Mutating a nanobody against a zinc ribbon protein

The target is a zinc ribbon domain-containing protein from Motilimonas.

Target sequence: MKALACPSCNEQMNYLGKFTYHCEPCDKTYQAQVHCNQCGERLELLKACGAVDFFCNSCNEMKSKSSADYRLTELSQ

Starting nanobody: DVQLVESGGGSVQAGGSLRLSCAASGRTSDDLTMAWFRQAPGKEREFVVAILWGLGYASYADSVKGRFTISVDNAKDTVYLQMNSLKPEDTAVYYCAADEYLFRRAEEYRYWGLGTQVTVSS

Predicted structure:
């Protein structure tokens, strides 16, 4: 998984799985949606053999995890 | 692929209760966000509640907080929506939806059931 910083305090967040991150200093939980850095559309997650790959249906190509646009949404409990 | 089948809809008087079920098949349910949406005639689909199955986070629409409760049964791959203190405004077709992420907008969800009718009489 990619390391992500809290949008409020900029500290590295704890990864909880399923693209979900927790900021311990802020006590906030975020979900990271992955988008194509070229067209901005949501990337499809292709799960196979314990791995997750990113595919852009609009661009019809695989996208690297390092180049994907990670958009954080705060979850409420 | 995920297949979703709702059940438990019906007619009830205002103040009554119903429990909806959504049986999931195809993938392990603990990899999904499960959501309920509803649609009244002539309206767009409205967010009701969603839960991150594996992590247990649930998010409710303000209009149903305190009255509706979502729960999961991992052994049956089934999500339940307990609806209490029902109002005529709750009358709608209720849809189960699933996706990798928790969204409040219906257009973001990739998998949908066919819906179950809930009718609340005043």
């Amino acid at each position: 998984m990619k390391a992500l910083a809290c949008p409020s305090c900029n500290e590295q967040m704890n990864y909880l799985g399923k693209f979900t991150y927790h900021c311990e200093p802020c006590d906030k939980t975020y979900q990271a949606q992955v988008h194509c850095n070229q067209c901005g559309e949501r990337l499809e997650l292709l799960k196979a053999c314990g791995a997750v790959d990113f595919f852009c249906n609009s661009c019809n190509e695989m996208k690297s995890k390092s180049s994907a646009d990670y958009r954080l949404t705060e979850l409420s409990q | 692929d995920v297949q979703l089948v709702e059940s438990g809809g019906g007619s009830v008087q205002a103040g009554g209760s119903l429990r909806l079920s959504c049986a999931a098949s195809g993938r392990t349910s603990d990899d999904l966000t499960m959501a309920w949406f509803r649609q009244a005639p002539g309206k767009e689909r409205e967010f009701v509640v969603a839960i991150l199955w594996g992590l247990g986070y649930a998010s409710y629409a303000d209009s149903v907080k305190g009255r509706f409760t979502i729960s999961v049964d991992n052994a049956k791959d089934t999500v339940y929506l307990q609806m209490n203190s029902l109002k005529p405004e709750d009358t709608a077709v209720y849809y189960c939806a699933a996706d990798e992420y928790l969204f409040r907008r219906a257009e973001e969800y990739r998998y949908w059931g066919l819906g179950t009718q809930v009718t609340v009489s005043s």

All structures and binding changes here are computed predictions, not measurements.

Q: Round 1 makes Y57K, S59D and Y101D in the nanobody. In CDR2, Tyr57 contacts target Thr29 and Gln77, and Ser59 grazes target Ser76. In CDR3, Tyr101 lies against target Phe19, Gln31, Gln33 and Arg42. Do these mutations reduce predicted affinity?

A: Yes, and the starting design remains the incumbent. The variant cannot be placed reliably, but losing two aromatic rings is a plausible cause.

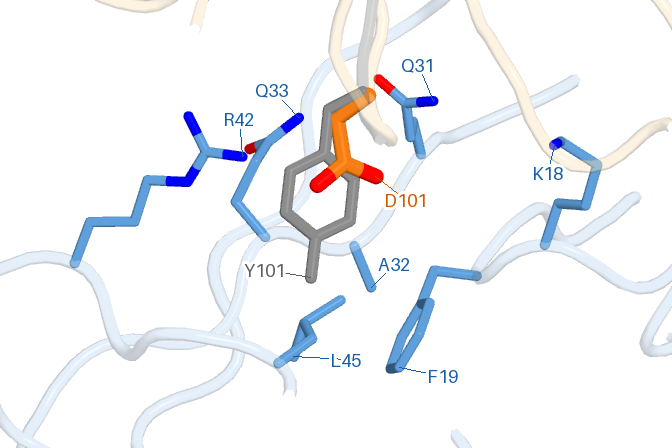
Y101D overlaid on the earlier pose near target Phe19, Gln31 and Arg42, with the old side chain gray, the new orange and the target blue. Here and below, any dashes link polar atoms that lie close in one sampled model; a bond that most other predictions lack is treated as absent in the text.

Q: Round 2 tries S59E alone, replacing the serine that grazes target Ser76. What is the expected effect?

A: It is expected to enhance binding and is kept. Glu59 hydrogen-bonds to the backbone and side chain of target Ser76, probably thanks to its longer reach.

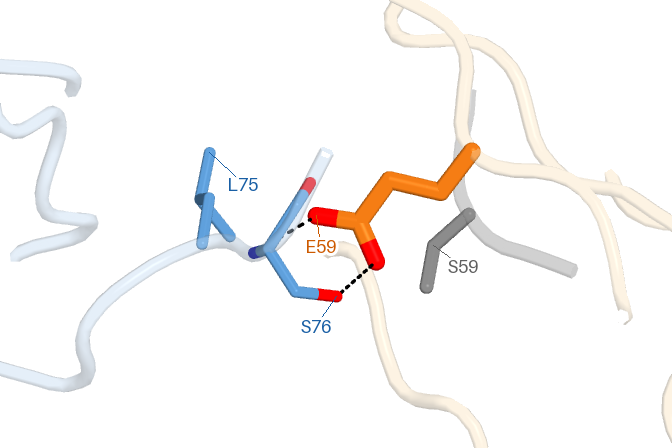
S59E beside target Leu75 and Ser76.

Q: Round 3 combines Y57Q, D99W and E100N. Tyr57 now contacts target Leu75 and Ser76. In CDR3, Asp99 and Glu100 form salt bridges with target Arg42, and Glu100 also meets target Leu45. Does modelled binding improve or worsen?

A: It worsens greatly, so the incumbent stays. No dependable pose emerges, though removing two acidic partners of target Arg42 may contribute.

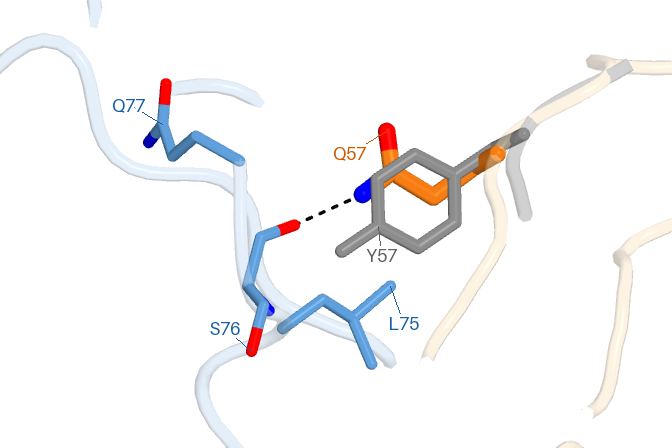
Y57Q beside target Leu75, Ser76 and Gln77.

Q: Round 4 makes D31Q, E100N and Y101I. Asp31 in CDR1 pairs with target Lys18 and Lys47, Glu100 pairs with target Arg42, and Tyr101 covers the patch around target Phe19. Is the predicted binder stronger or weaker?

A: Much weaker, and it is dropped. Its placement is uncertain, and lost charges or the lost ring could be responsible.

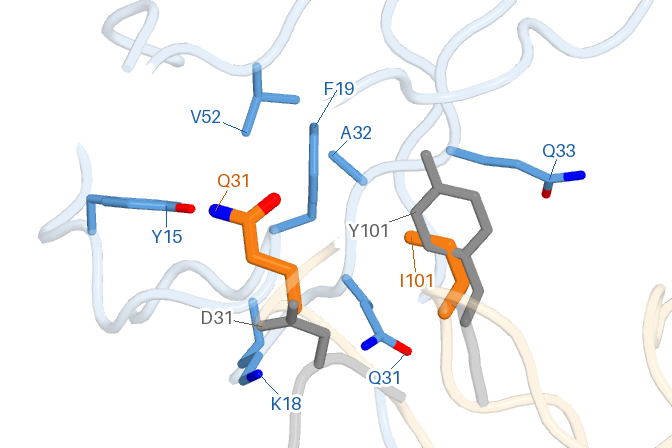
Y101I and D31Q near target Lys18, Phe19 and Gln31.

Q: Round 5 brings D30N, L52I and E100D. The backbone of Asp30 in CDR1 bonds to target Lys18, Leu52 in CDR2 skims target Thr20, Gln31 and Leu75, and Glu100 pairs with target Arg42. What is the net effect?

A: A predicted gain, and all three carry forward. Asn30 keeps the backbone bond, Ile52 rests against target Lys18, and Asp100 pairs with target Lys47, which loses its bridge to binder Asp31. Better packing or the rearranged charges may explain it.

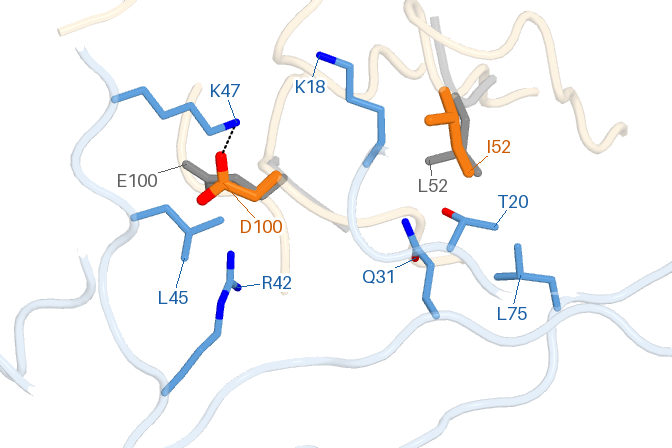
E100D and L52I near target Lys18, Arg42 and Lys47.

Q: Round 6 tests D99S, Y101P and L102V. Asp99 pairs with target Arg42, Tyr101 covers target Phe19 and its neighbours, and the Leu102 backbone bonds to target Gln31. True or false: predicted affinity rises?

A: False; it falls steeply, and the incumbent holds. No trustworthy pose results. Besides the lost charge and ring, proline may distort CDR3.

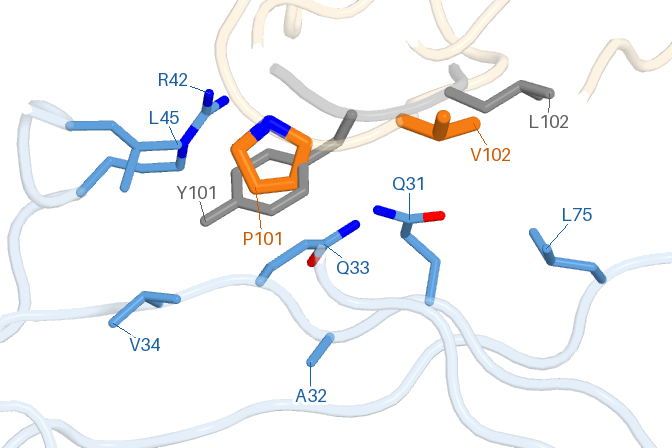
Y101P and L102V near target Gln31, Gln33 and Arg42.

Q: Round 7 makes L55T in CDR2, where Leu55 nestles against target Leu16, Gly17, Lys18 and Thr20. Does this reduce computed affinity?

A: Yes, so leucine stays. Thr55 reaches only target Lys18, suggesting it is too short and polar to cover this patch.

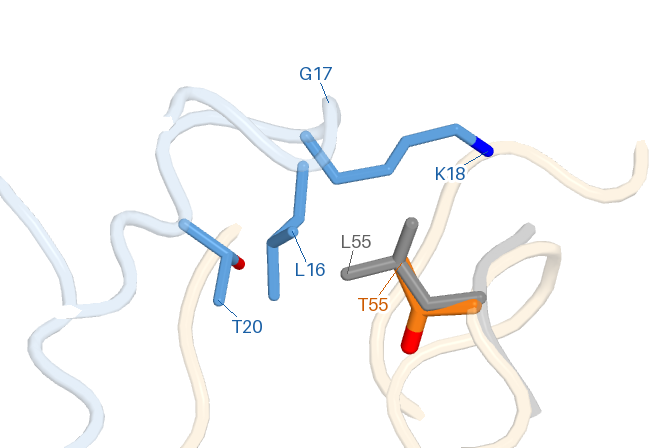
L55T near target Leu16, Gly17, Lys18 and Thr20.

Q: Round 8 combines I52L, E59S and F103V. Ile52 touches target Lys18, Glu59 engages target Leu75 and Ser76, and Phe103 in CDR3 leans on target Gln33 and Arg42. What effect is expected?

A: Binding is expected to diminish, and none is kept. All three replacements make only glancing contact, so the cost may be shared.

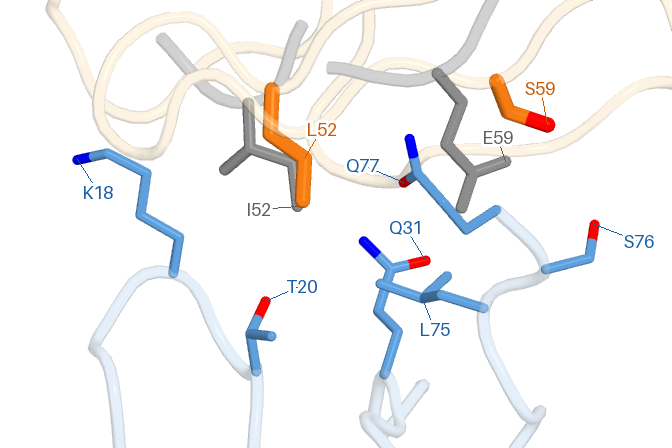
I52L and E59S near target Lys18, Leu75 and Ser76.

Q: Round 9 tries L32Y, W53R and E59D. Leu32 in CDR1 and Trp53 in CDR2 have no lasting contacts, while Glu59 bonds to target Ser76. Does predicted binding improve or worsen?

A: It improves, giving a new incumbent. Tyr32 settles against target Lys18, Phe19 and Lys47, and the Arg53 backbone bonds to target Lys18. Binder Asn30 shifts its bond to target Lys47. These gains apparently outweigh the hydrogen bond lost at binder position 59 and the bonds lost by binder Asp31.

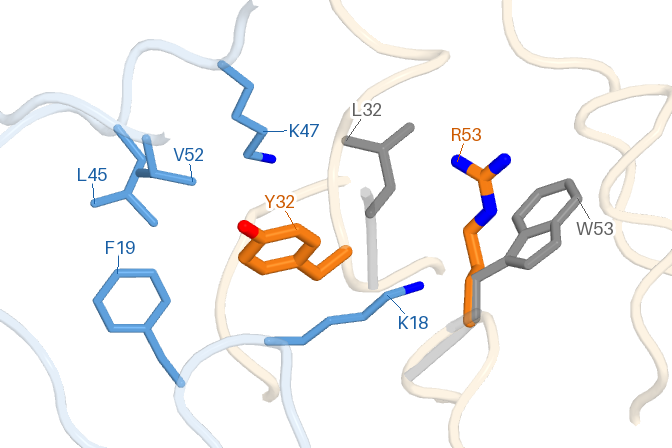
L32Y and W53R near target Lys18, Phe19 and Lys47.

Q: Round 10 makes I52E, D100E and F103E. Ile52 touches target Lys18, Asp100 contacts target Leu45 and Lys47, and Phe103 meets target Arg42. Is the modelled binder stronger or weaker?

A: Far weaker, with no settled pose, and it is discarded. Lysine and arginine have long hydrocarbon stems, so nonpolar packing may suit these spots better than extra acids.

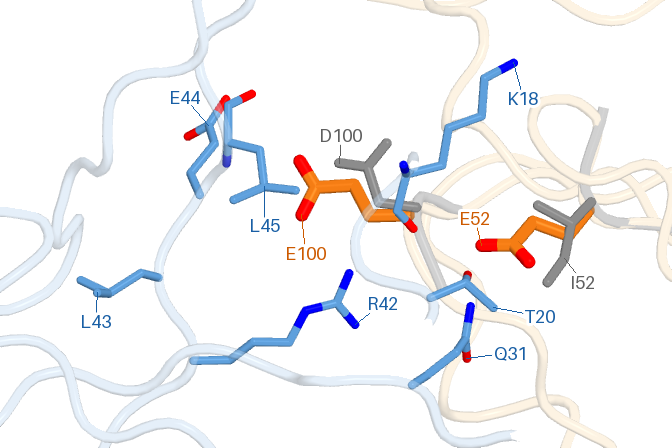
D100E and I52E overlaid on the earlier pose near target Lys18, Arg42 and Leu45.

Q: Round 11 brings L55F, Y101H and R104M. Leu55 touches target Leu16, Lys18 and Thr20, Tyr101 contacts target Gln31 through Val34 and Arg42, and Arg104 in CDR3 grazes target Ser76. What is the net effect?

A: A large predicted loss, leaving the incumbent in place. Without a reliable structure, crowding by Phe55 and poorer packing by His101 are only guesses.

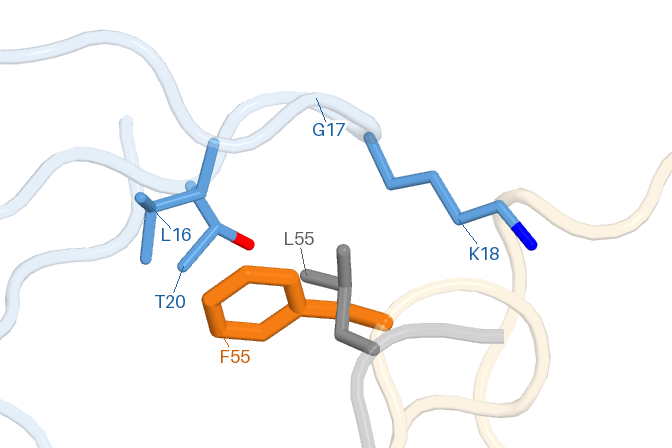
L55F overlaid on the earlier pose near target Leu16, Lys18 and Thr20.

Q: Round 12 tests L102I, at a residue whose backbone bonds to target Gln31. True or false: this boosts computed affinity?

A: False; it stays about level, and Leu102 is retained. Ile102 makes the same bond, which presumably depends little on how the side chain branches.

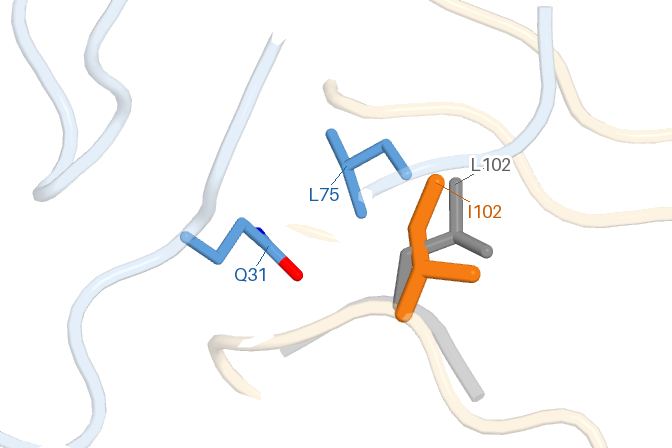
L102I near target Gln31 and Leu75.

Q: Round 13 makes Y32L, R53W and D59S. Tyr32 contacts target Lys18, Phe19 and Lys47, Arg53 bonds to target Lys18, and Asp59 skims target Ser76. Is predicted affinity reduced?

A: Yes, sharply, and the incumbent stands. Leu32 and Trp53 lose steady contact, while Ser59 skims the target much as aspartate does, so the first two mutations are the likelier cause.

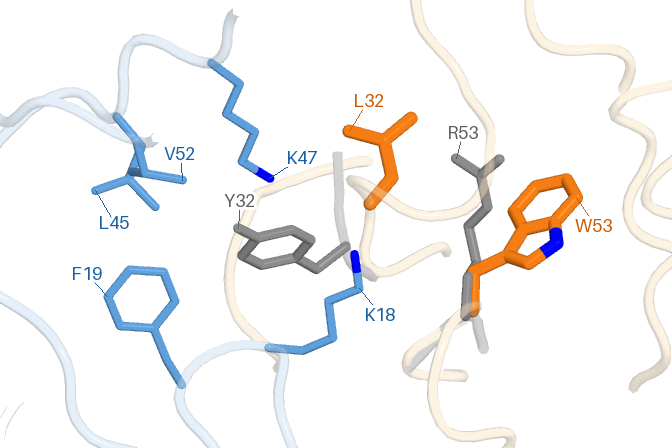
Y32L and R53W near target Lys18, Phe19 and Lys47.

Q: Round 14 tries D100W. Asp100 rests on target Leu45 and pairs with target Lys47. What is the expected effect?

A: It is expected to diminish binding, so aspartate stays. Trp100 touches both residues and bonds to the backbone of target Leu45. However, the salt bridge at this position disappears and binder Tyr32 leaves target Lys18 and Phe19, suggesting that the bulky ring disturbs its neighbour.

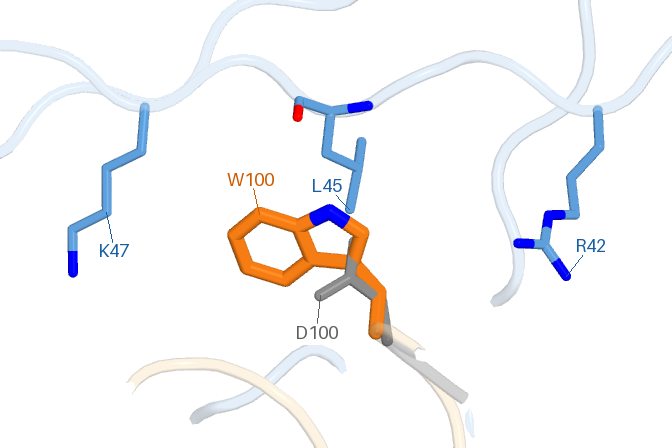
D100W near target Arg42, Leu45 and Lys47.

Q: Round 15 pairs R27L with R110A. Arg27 in CDR1 forms a salt bridge with target Glu44, while Arg110 in CDR3 sits near the similarly charged target Arg42. Does modelled binding improve or worsen?

A: It worsens greatly, and both arginines stay. Neither replacement holds a contact, and binder Asn30 and Tyr32 lose contacts too. These losses seem to exceed any relief from repulsion.

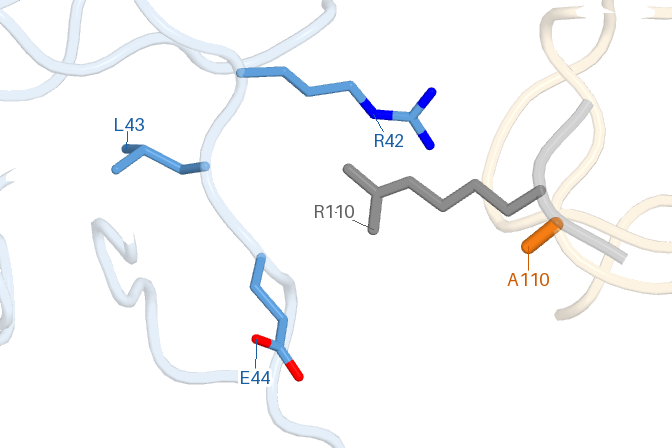
R110A near target Arg42, Leu43 and Glu44.

Q: Round 16 makes D31A and Y101F. Asp31 now only brushes target Lys47. Tyr101 lies on target Gln31, Ala32, Gln33 and Arg42, and bonds to the target backbone at Ala32 and Val34. Is the predicted binder stronger or weaker?

A: Stronger, and it becomes the incumbent. Ala31 remains peripheral. Phe101 gives up the hydrogen bonds but fits against target Phe19, Gln31, Gln33 and Leu45, and binder Glu108 gains a salt bridge with target Arg42. Better hydrophobic packing is plausible, though neither mutation is tested alone.

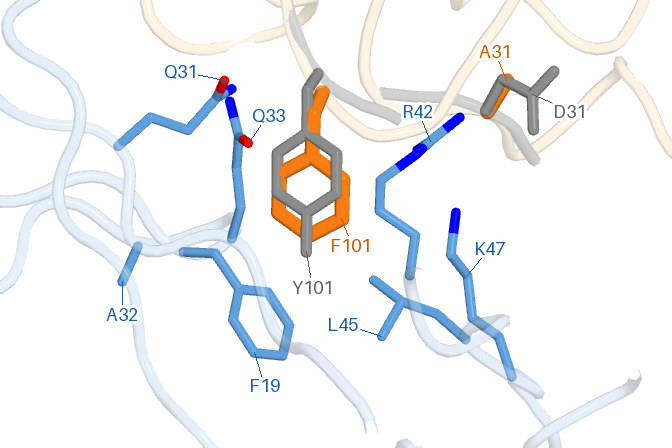
Y101F and D31A near target Phe19, Leu45 and Lys47.

Q: Round 17 combines Y32L, I52L and R110Q. Tyr32 spans target Lys18, Phe19, Leu45 and Lys47, Ile52 touches target Lys18, and Arg110 now pairs with target Glu44. What is the net effect?

A: A large computed loss, so none is adopted. Leu32 reaches only target Lys18, Leu52 and Gln110 scarcely meet the target, and binder Arg53 loses its backbone bond. Thinner packing and the missing salt bridge may both contribute.

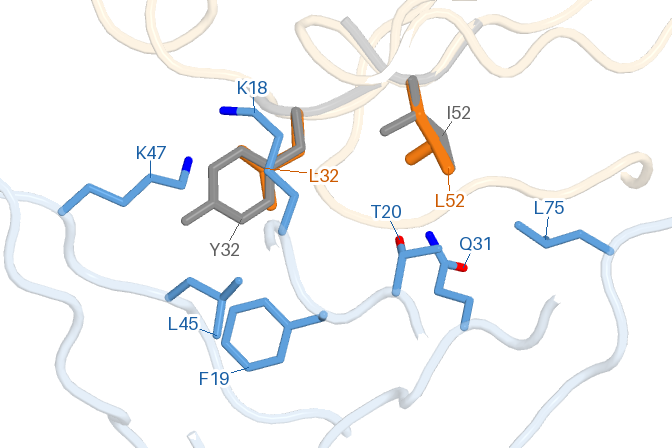
Y32L and I52L near target Lys18, Phe19, Leu45 and Lys47.

Q: Round 18 tests L55D, where Leu55 rests on target Leu16 and Thr20. True or false: predicted affinity goes up?

A: False; it goes down, and leucine stays. Asp55 finds no stable partner, and binder Arg53 loses its bond to target Lys18. As with threonine, a polar side chain seems ill suited to this patch.

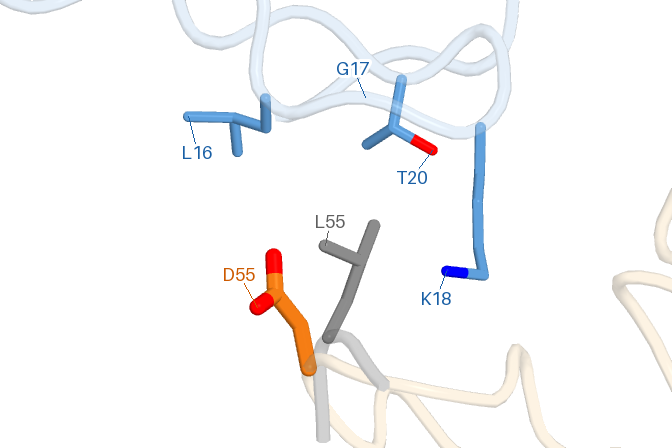
L55D near target Leu16, Lys18 and Thr20.

The best design carries D30N, D31A, L32Y, L52I, W53R, S59D, E100D and Y101F. It is predicted to bind far better than the starting nanobody, with a confidently modelled interface.

Final sequence: DVQLVESGGGSVQAGGSLRLSCAASGRTSNAYTMAWFRQAPGKEREFVVAIIRGLGYADYADSVKGRFTISVDNAKDTVYLQMNSLKPEDTAVYYCAADDFLFRRAEEYRYWGLGTQVTVSS

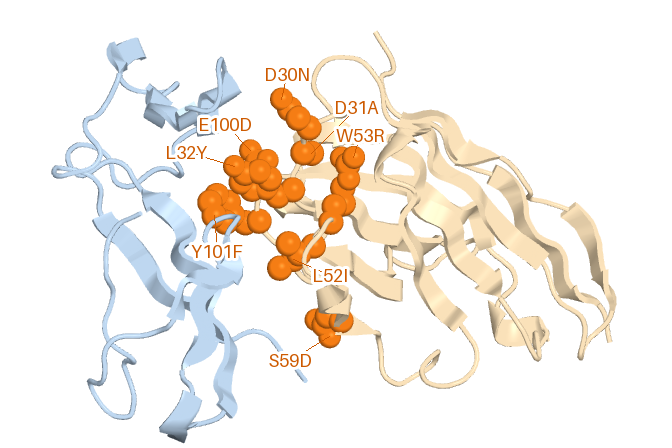
The final complex, with the target pale blue, the binder pale orange and side chains that differ from the start as orange spheres.

The predictions favor aromatic rings at binder positions 32 and 101, around target Phe19 and Leu45, and at 103, against target Gln33 and Arg42. In CDR2 they favor Ile52 against target Lys18, Leu55 against target Leu16 and Thr20, and Tyr57 against target Leu75 and Ser76. Glutamate at binder position 59 helps on its own, although the best design carries aspartate.

Matched charges complete the modelled interface: binder Asp99 and Glu108 for target Arg42, binder Asp100 for target Lys47, and binder Arg27 and Arg110 for target Glu44. Binder positions 30, 53 and 102 contribute through their backbones. Single mutations argue against small polar residues at 55 and tryptophan at 100. Grouped mutations argue, less specifically, against removing the salt bridges, putting acids at 52 and 103, or giving up the tyrosine at 32 or the six-membered ring at 101.